The surface covered by this nanobody is a largely helical patch, with a short adjoining loop, on a non-specific lipid-transfer protein from Dioscorea cayennensis subsp. rotundata. All structures and binding effects described here are computed, not measured.

Target sequence: MKTNIVTTKTTICTLLLLLLFSTSLHLSSAAATVTCNTITTEAAPCLGFITGKVPRPPAACCTGLKQIVKSGTTVTARRAICQCMKNAIKEFPGVKEKFLSQLPKACHVSVSFPISSHTNCNKVH

Starting nanobody: QVQLVESGGGLVQPGGRLRLSCAASGFSGFILEYQWYRQSPGTERELVAAINPADGKIDYGDSVKGRFTISRDNAKTTVYLEMNSLKPEDTATYYCSAKPRKGQYWGRGTQVTVSS

Backbone model:
């Protein structure tokens, strides 16, 4: 009788902890991650405009930029996006700061930080 | 760490269908082209399909035109190869490849076998 009561309580507690960990891990996995791979993939259609090879951003560029902005749901996400874009811009020759600065207006998209190779991403709110 | 992981290969009868997936991760810069290649033993790798994310241009190898379709998901970090009307000649290891500004990266491949 005594061992059955203790075993039952231990089993219920273990199952509840496993459910909590499983739920927490699943939600964290699903909700938290902004990756540079995603950001640069969505921004790739903008390369012709920001290098000055085409006079206007293509529709795919503006769609991608809108999706990037939507993924910036927290300060942490917005700073990660800022750093991904900054690093990708710095490593791609031919990008012009003039065209980068025009991009949000040309796509009719509001951004919470300047799109630039010089932005201080740690100060993004 | 850069990774390309292929999946969806298997054994299928002639005239069958398969959909290959390639999950890309760990890239920090722009990817300028995704590609599918295939290789049978004793042959060189051959281009099957390519997609340029920057301008949306798609290329196919002559032997697969009209039967295979390359595409990307909504987040565009997964690349697909939809293979229809499969033939024994399509039997090969299929490799996903990605070209950022510098270099070319490869997955480990997935086997497709078309046999009665």

Numbering is sequential along each chain and follows no antibody scheme. Each design mutates the parent sequence, meaning the best one so far.

## Design 1: L32->W

Binder L32, in CDR1, rests against target F92. Its mutation to tryptophan is predicted to be strongly affinity-reducing. No reliable binding pose emerges, perhaps because the indole ring needs more room than this site offers.

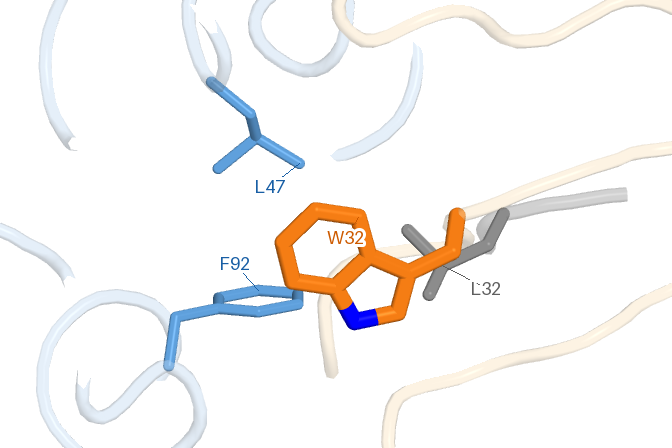
L32->W near target L47 and F92, with the old side chain gray, the new one orange and target residues blue. Here and below, any dashes link polar atoms that lie close in one sampled model; the discussion ignores those that don't recur across predictions.

## Design 2: I31->L

Binder I31 only grazes target N37. The leucine variant's predicted grip is about the same as before, and the parent sequence stays. L31 makes no consistent contact, and framework T77 loses its packing on target N37. Such a peripheral position probably cannot distinguish the two isomers.

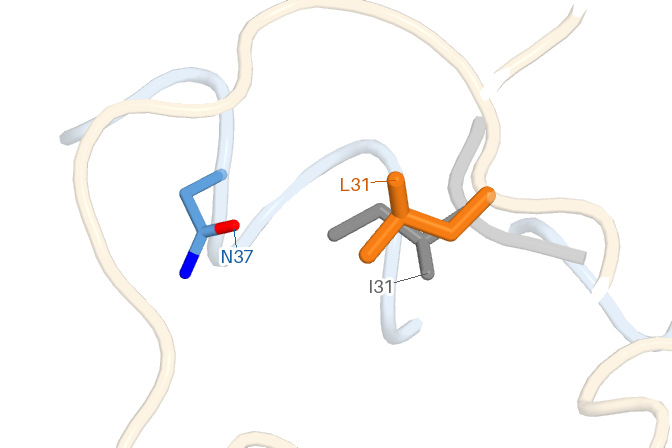
I31->L beside target N37.

## Design 3: A54->Y

Binder A54, in CDR2, lightly brushes target A44 and P45. With tyrosine here, predicted affinity goes down. The nanobody cannot be placed with confidence, which suggests that a large aromatic ring fits poorly against this helix.

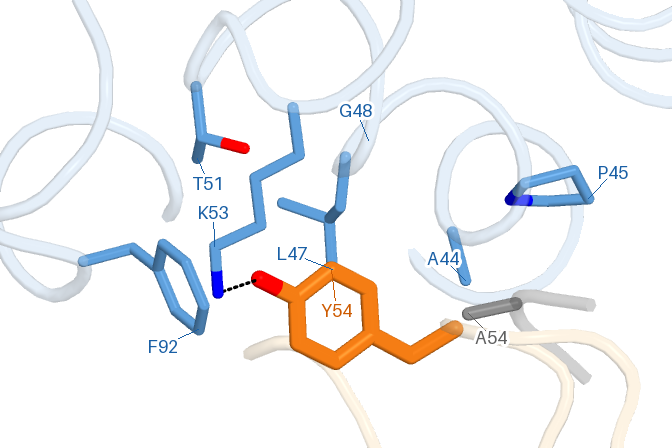
A54->Y among target A44, P45, L47, G48, T51, K53 and F92.

## Design 4: G26->I

Binder G26 makes marginal contact with target N37. Isoleucine is computed to be strongly affinity-reducing. The pose becomes uncertain, possibly because CDR1 needs a backbone conformation that glycine adopts easily and a branched residue resists.

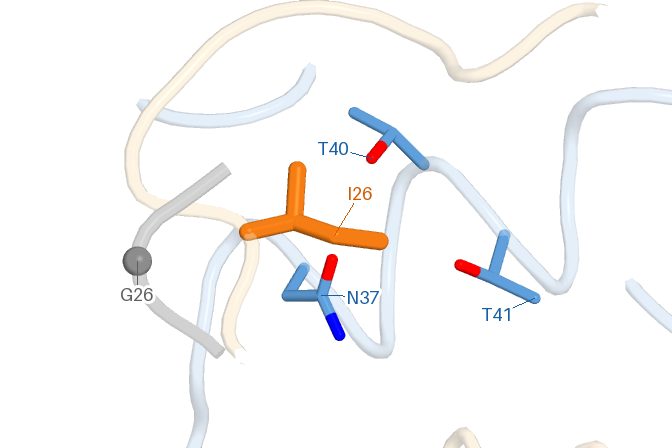
G26->I laid onto the parent's pose, with target N37, T40 and T41.

## Design 5: F30->I

Binder F30 nestles among target T40, A43, A44, L47, A88 and F92. The isoleucine variant's modelled grip is far looser, and no dependable pose remains. Isoleucine is hydrophobic too, but probably lacks the reach and flat shape to fill this pocket.

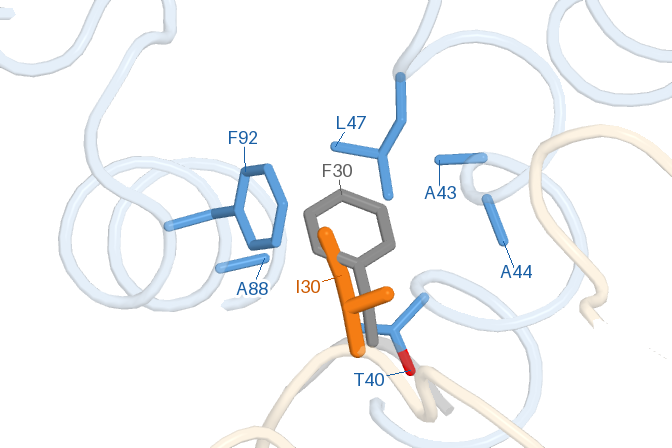
F30->I among target T40, A43, A44, L47, A88 and F92.

## Design 6: F30->S

Serine now replaces binder F30 in the same mostly nonpolar pocket. Predicted affinity falls sharply. The complex has no well-defined arrangement, and a small polar side chain would presumably leave the pocket largely empty.

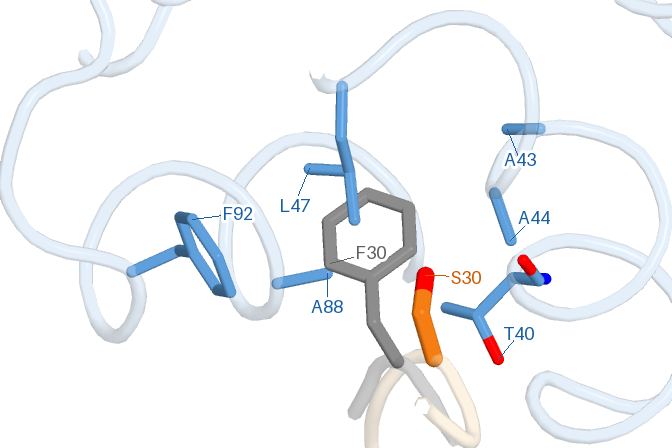
F30->S laid onto the parent's pose, with target T40, A43, A44, L47, A88 and F92.

## Design 7: F30->Q

Glutamine takes the place of the binder ring that lies between target L47, A88 and their neighbours. The prediction classes this mutation as strongly affinity-reducing, again without a trustworthy pose. Glutamine reaches further than serine, but burying its amide probably costs hydrogen bonds to water that the pocket cannot replace.

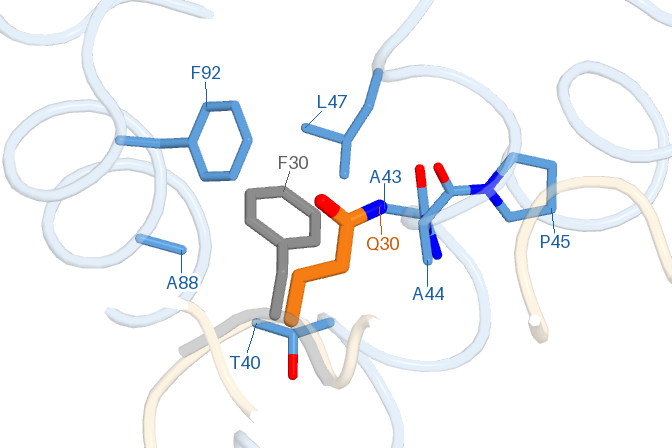
F30->Q laid onto the parent's pose, with target T40, A43, A44, P45, L47, A88 and F92.

## Design 8: G29->Y

Binder G29 hydrogen-bonds to target T40 through its backbone. The tyrosine variant's grip is predicted to be tighter, and it becomes the parent sequence. Y29 keeps that bond and also packs against target E91. The likely benefit is extra contact surface with no sacrifice of the backbone interaction.

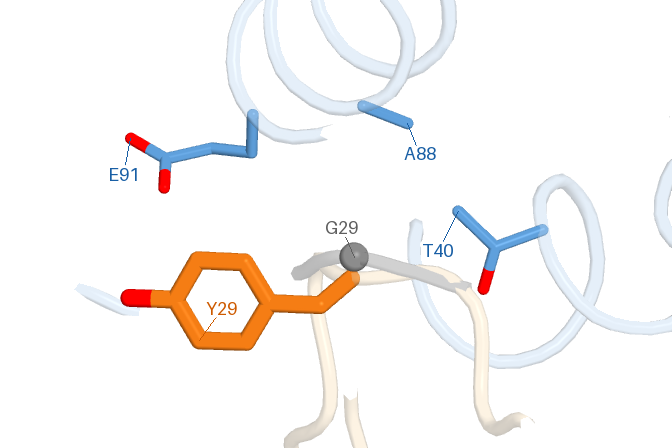
G29->Y with target T40, A88 and E91.

## Design 9: S28->T

Binder S28 lies just within reach of target C36, T40 and A88. With threonine, predicted affinity drops. T28 does pack against target C36, so the contacts alone do not explain the loss.

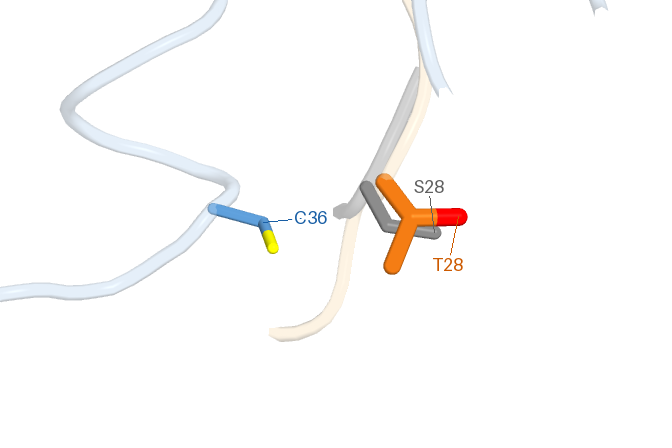
S28->T beside target C36.

## Design 10: A54->V

In the current parent sequence, binder A54 leans on target L47. Valine is predicted to be strongly affinity-enhancing and is carried forward with Y29. V54 still meets L47, while binder S28 gains packing on target C36 and binder Y29 loses its packing on target E91. A compact hydrophobic group plausibly fits the leucine better than alanine does, without tyrosine's bulk, though the shifts in CDR1 may also contribute.

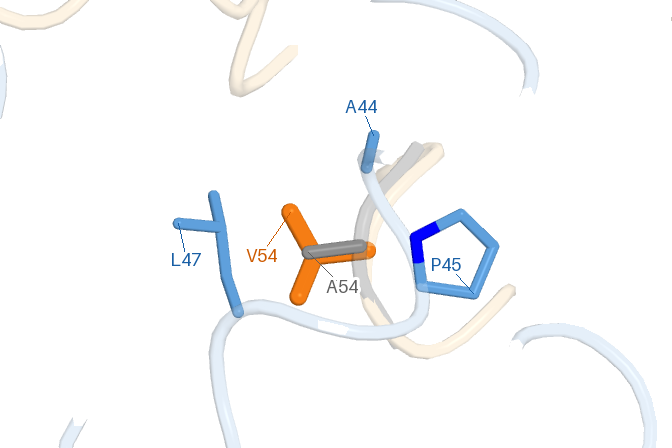
A54->V with target A44, P45 and L47.

## Design 11: R101->W

Binder R101, in CDR3, lies against target F92 and P93 and hydrogen-bonds to the backbone of E91. The tryptophan variant's expected grip is looser. W101 keeps the packing but not the bond, while binder A24 gains a backbone hydrogen bond to target N37. The lost bond may matter, or the broad, rigid ring may sit less comfortably on this loop.

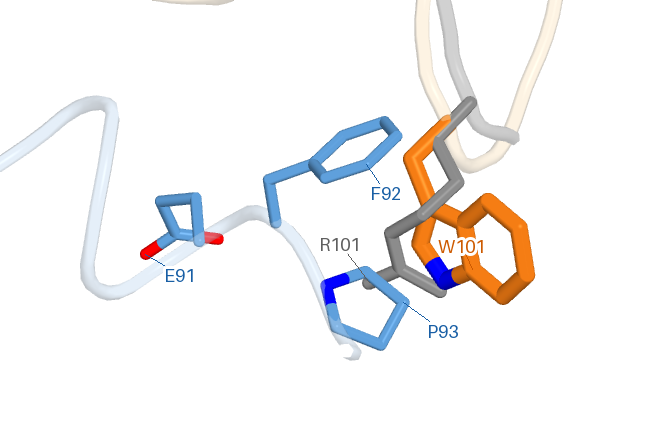
R101->W with target E91, F92 and P93.

## Design 12: F30->Y

This mutation adds a hydroxyl to binder F30, whose ring contacts target T40, A43, A44, L47, A88 and F92. Computed affinity falls steeply, and no convincing pose is found. The pocket seems to lack either space or a polar partner for the added group.

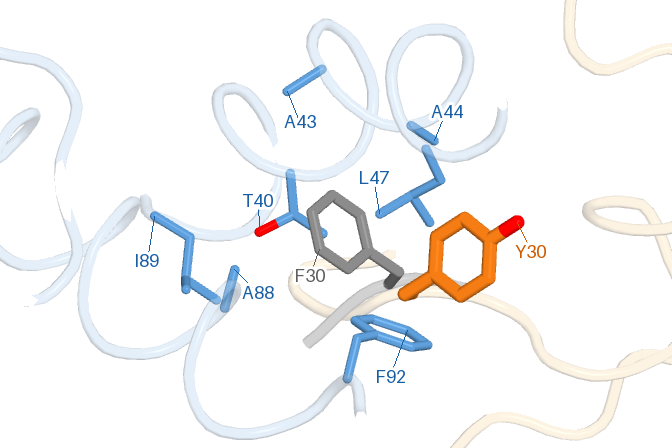
F30->Y among target T40, A43, A44, L47, A88, I89 and F92.

## Design 13: P53->L

Binder P53, in CDR2, skims target A44 and P45. Leucine is predicted to enhance affinity and joins Y29 and V54 in the parent sequence. L53 makes only glancing contact with target T41, A44 and P45, but framework T77 gains packing on target T38. The benefit may be indirect, with removal of the proline letting the nanobody settle differently.

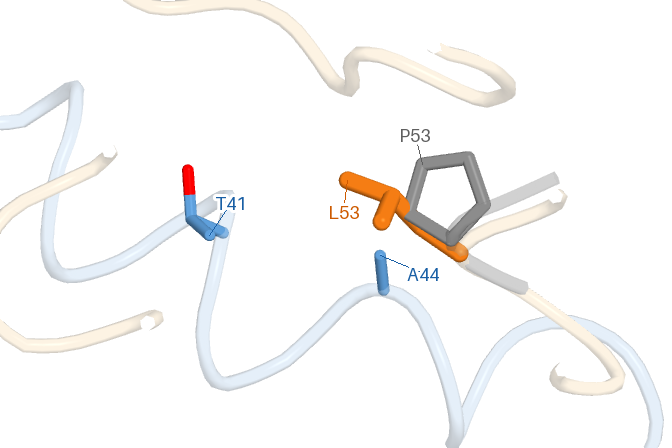
P53->L near target T41 and A44.

## Design 14: R101->H

Binder R101 now contacts target F92 and P93 without its earlier hydrogen bond. The histidine variant's modelled grip is neither clearly tighter nor looser, so arginine stays. H101 retains the packing and hydrogen-bonds to target E91, which binder Y29 also touches again. These additions apparently bring little net benefit, perhaps because water already satisfies the glutamate.

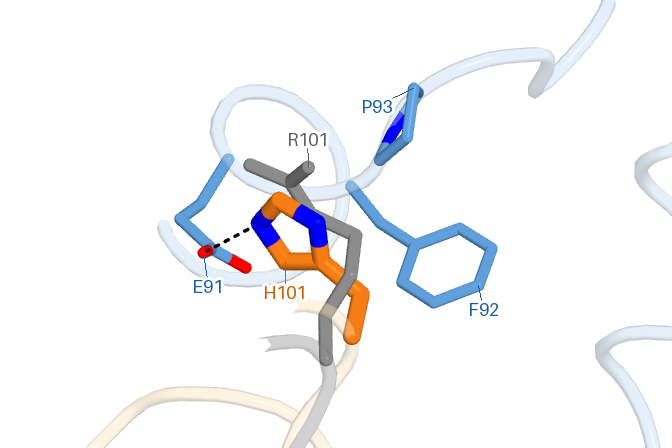
R101->H with target E91, F92 and P93.

## Design 15: V54->K

Binder V54 sits against target L47. With lysine, predicted affinity goes far down. K54 still contacts L47, but binder G26 loses its backbone hydrogen bond to target N37, and binder S28 and T77 lose their packing on target C36 and T41, respectively. Binder A24 gains a backbone bond to N37. A long, charged side chain beside a nonpolar surface probably unsettles the wider interface.

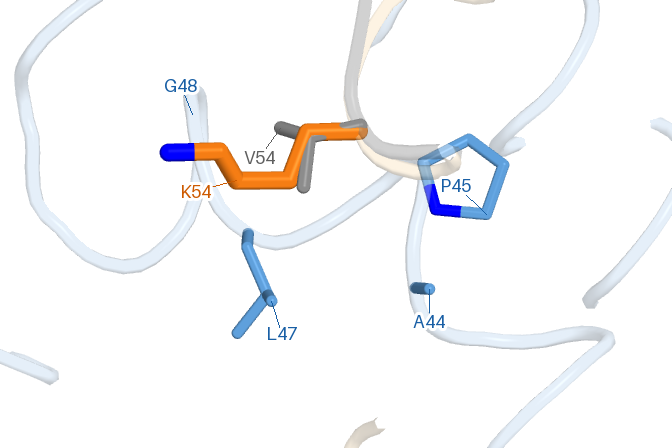
V54->K with target A44, P45, L47 and G48.

## Design 16: R101->K

Lysine replaces binder R101 against target F92 and P93, preserving the positive charge. The mutation is predicted to be roughly affinity-neutral and is not carried forward. K101 makes the same packing contacts, suggesting that arginine's guanidinium group is dispensable.

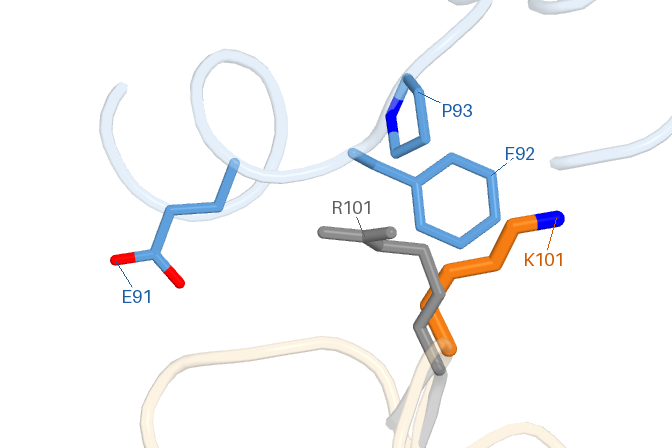
R101->K with target E91, F92 and P93.

## Design 17: F30->T

Threonine replaces binder F30 in the pocket lined by target T40, A43, A44, L47, A88 and F92. The variant's predicted grip is far looser. Of these partners T30 keeps only T40 and F92, while adding backbone and side-chain hydrogen bonds to target E91. Binder Y29 and R101 also engage E91, but binder G26 and F27 lose hydrogen bonds to target N37, and F27 its packing there. New polar contacts seem unable to compensate for an underfilled pocket and a disturbed CDR1.

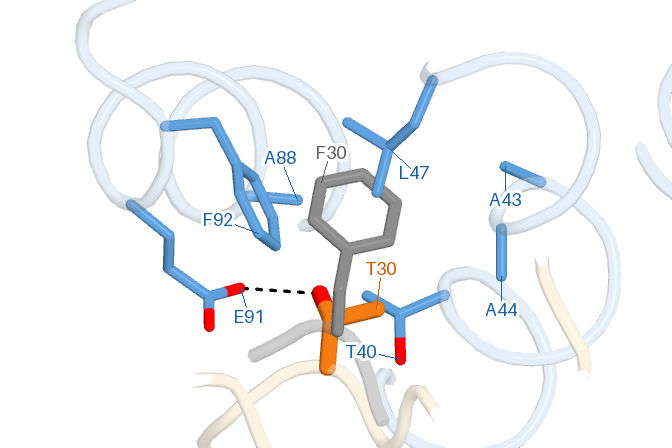
F30->T among target T40, A43, A44, L47, A88, E91 and F92.

## The resulting nanobody

The best sequence overall is design 13, carrying G29->Y/P53->L/A54->V. It is predicted to bind far better than the starting nanobody, with a confidently modelled interface.

Final sequence: QVQLVESGGGLVQPGGRLRLSCAASGFSYFILEYQWYRQSPGTERELVAAINLVDGKIDYGDSVKGRFTISRDNAKTTVYLEMNSLKPEDTATYYCSAKPRKGQYWGRGTQVTVSS

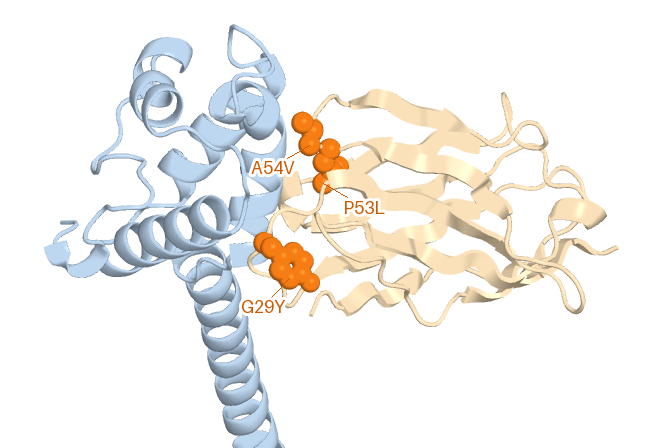
The final complex, with the target pale blue, the binder pale orange and the side chains of G29->Y/P53->L/A54->V as orange spheres.

## What this target asks of a binder

The predictions favor an interface centred on CDR1, with binder F30 filling the nonpolar pocket. Isoleucine, serine, glutamine, threonine and even tyrosine are all far poorer substitutes. Around this anchor, the backbones of binder G26 and F27 bond to target N37, and that of binder Y29 to target T40. Binder S28 and L32 meet target C36 and F92, respectively, while framework N74 and T77 add packing around target T41. Tyrosine is preferred to glycine at position 29, although its contact with target E91 does not persist. The bulk added by G26->I, S28->T or L32->W is disfavored.

In CDR2, the predictions favor leucine over proline at position 53 and a compact hydrophobic residue at 54, where valine suits target L47 and tyrosine and lysine are best avoided. Binder position 101 is more tolerant: arginine, lysine and histidine serve about equally against target F92 and P93, while tryptophan does worse. Overall, the predictions reward a close nonpolar fit that preserves the CDR1 backbone bonds more reliably than they reward added size or extra hydrogen bonds.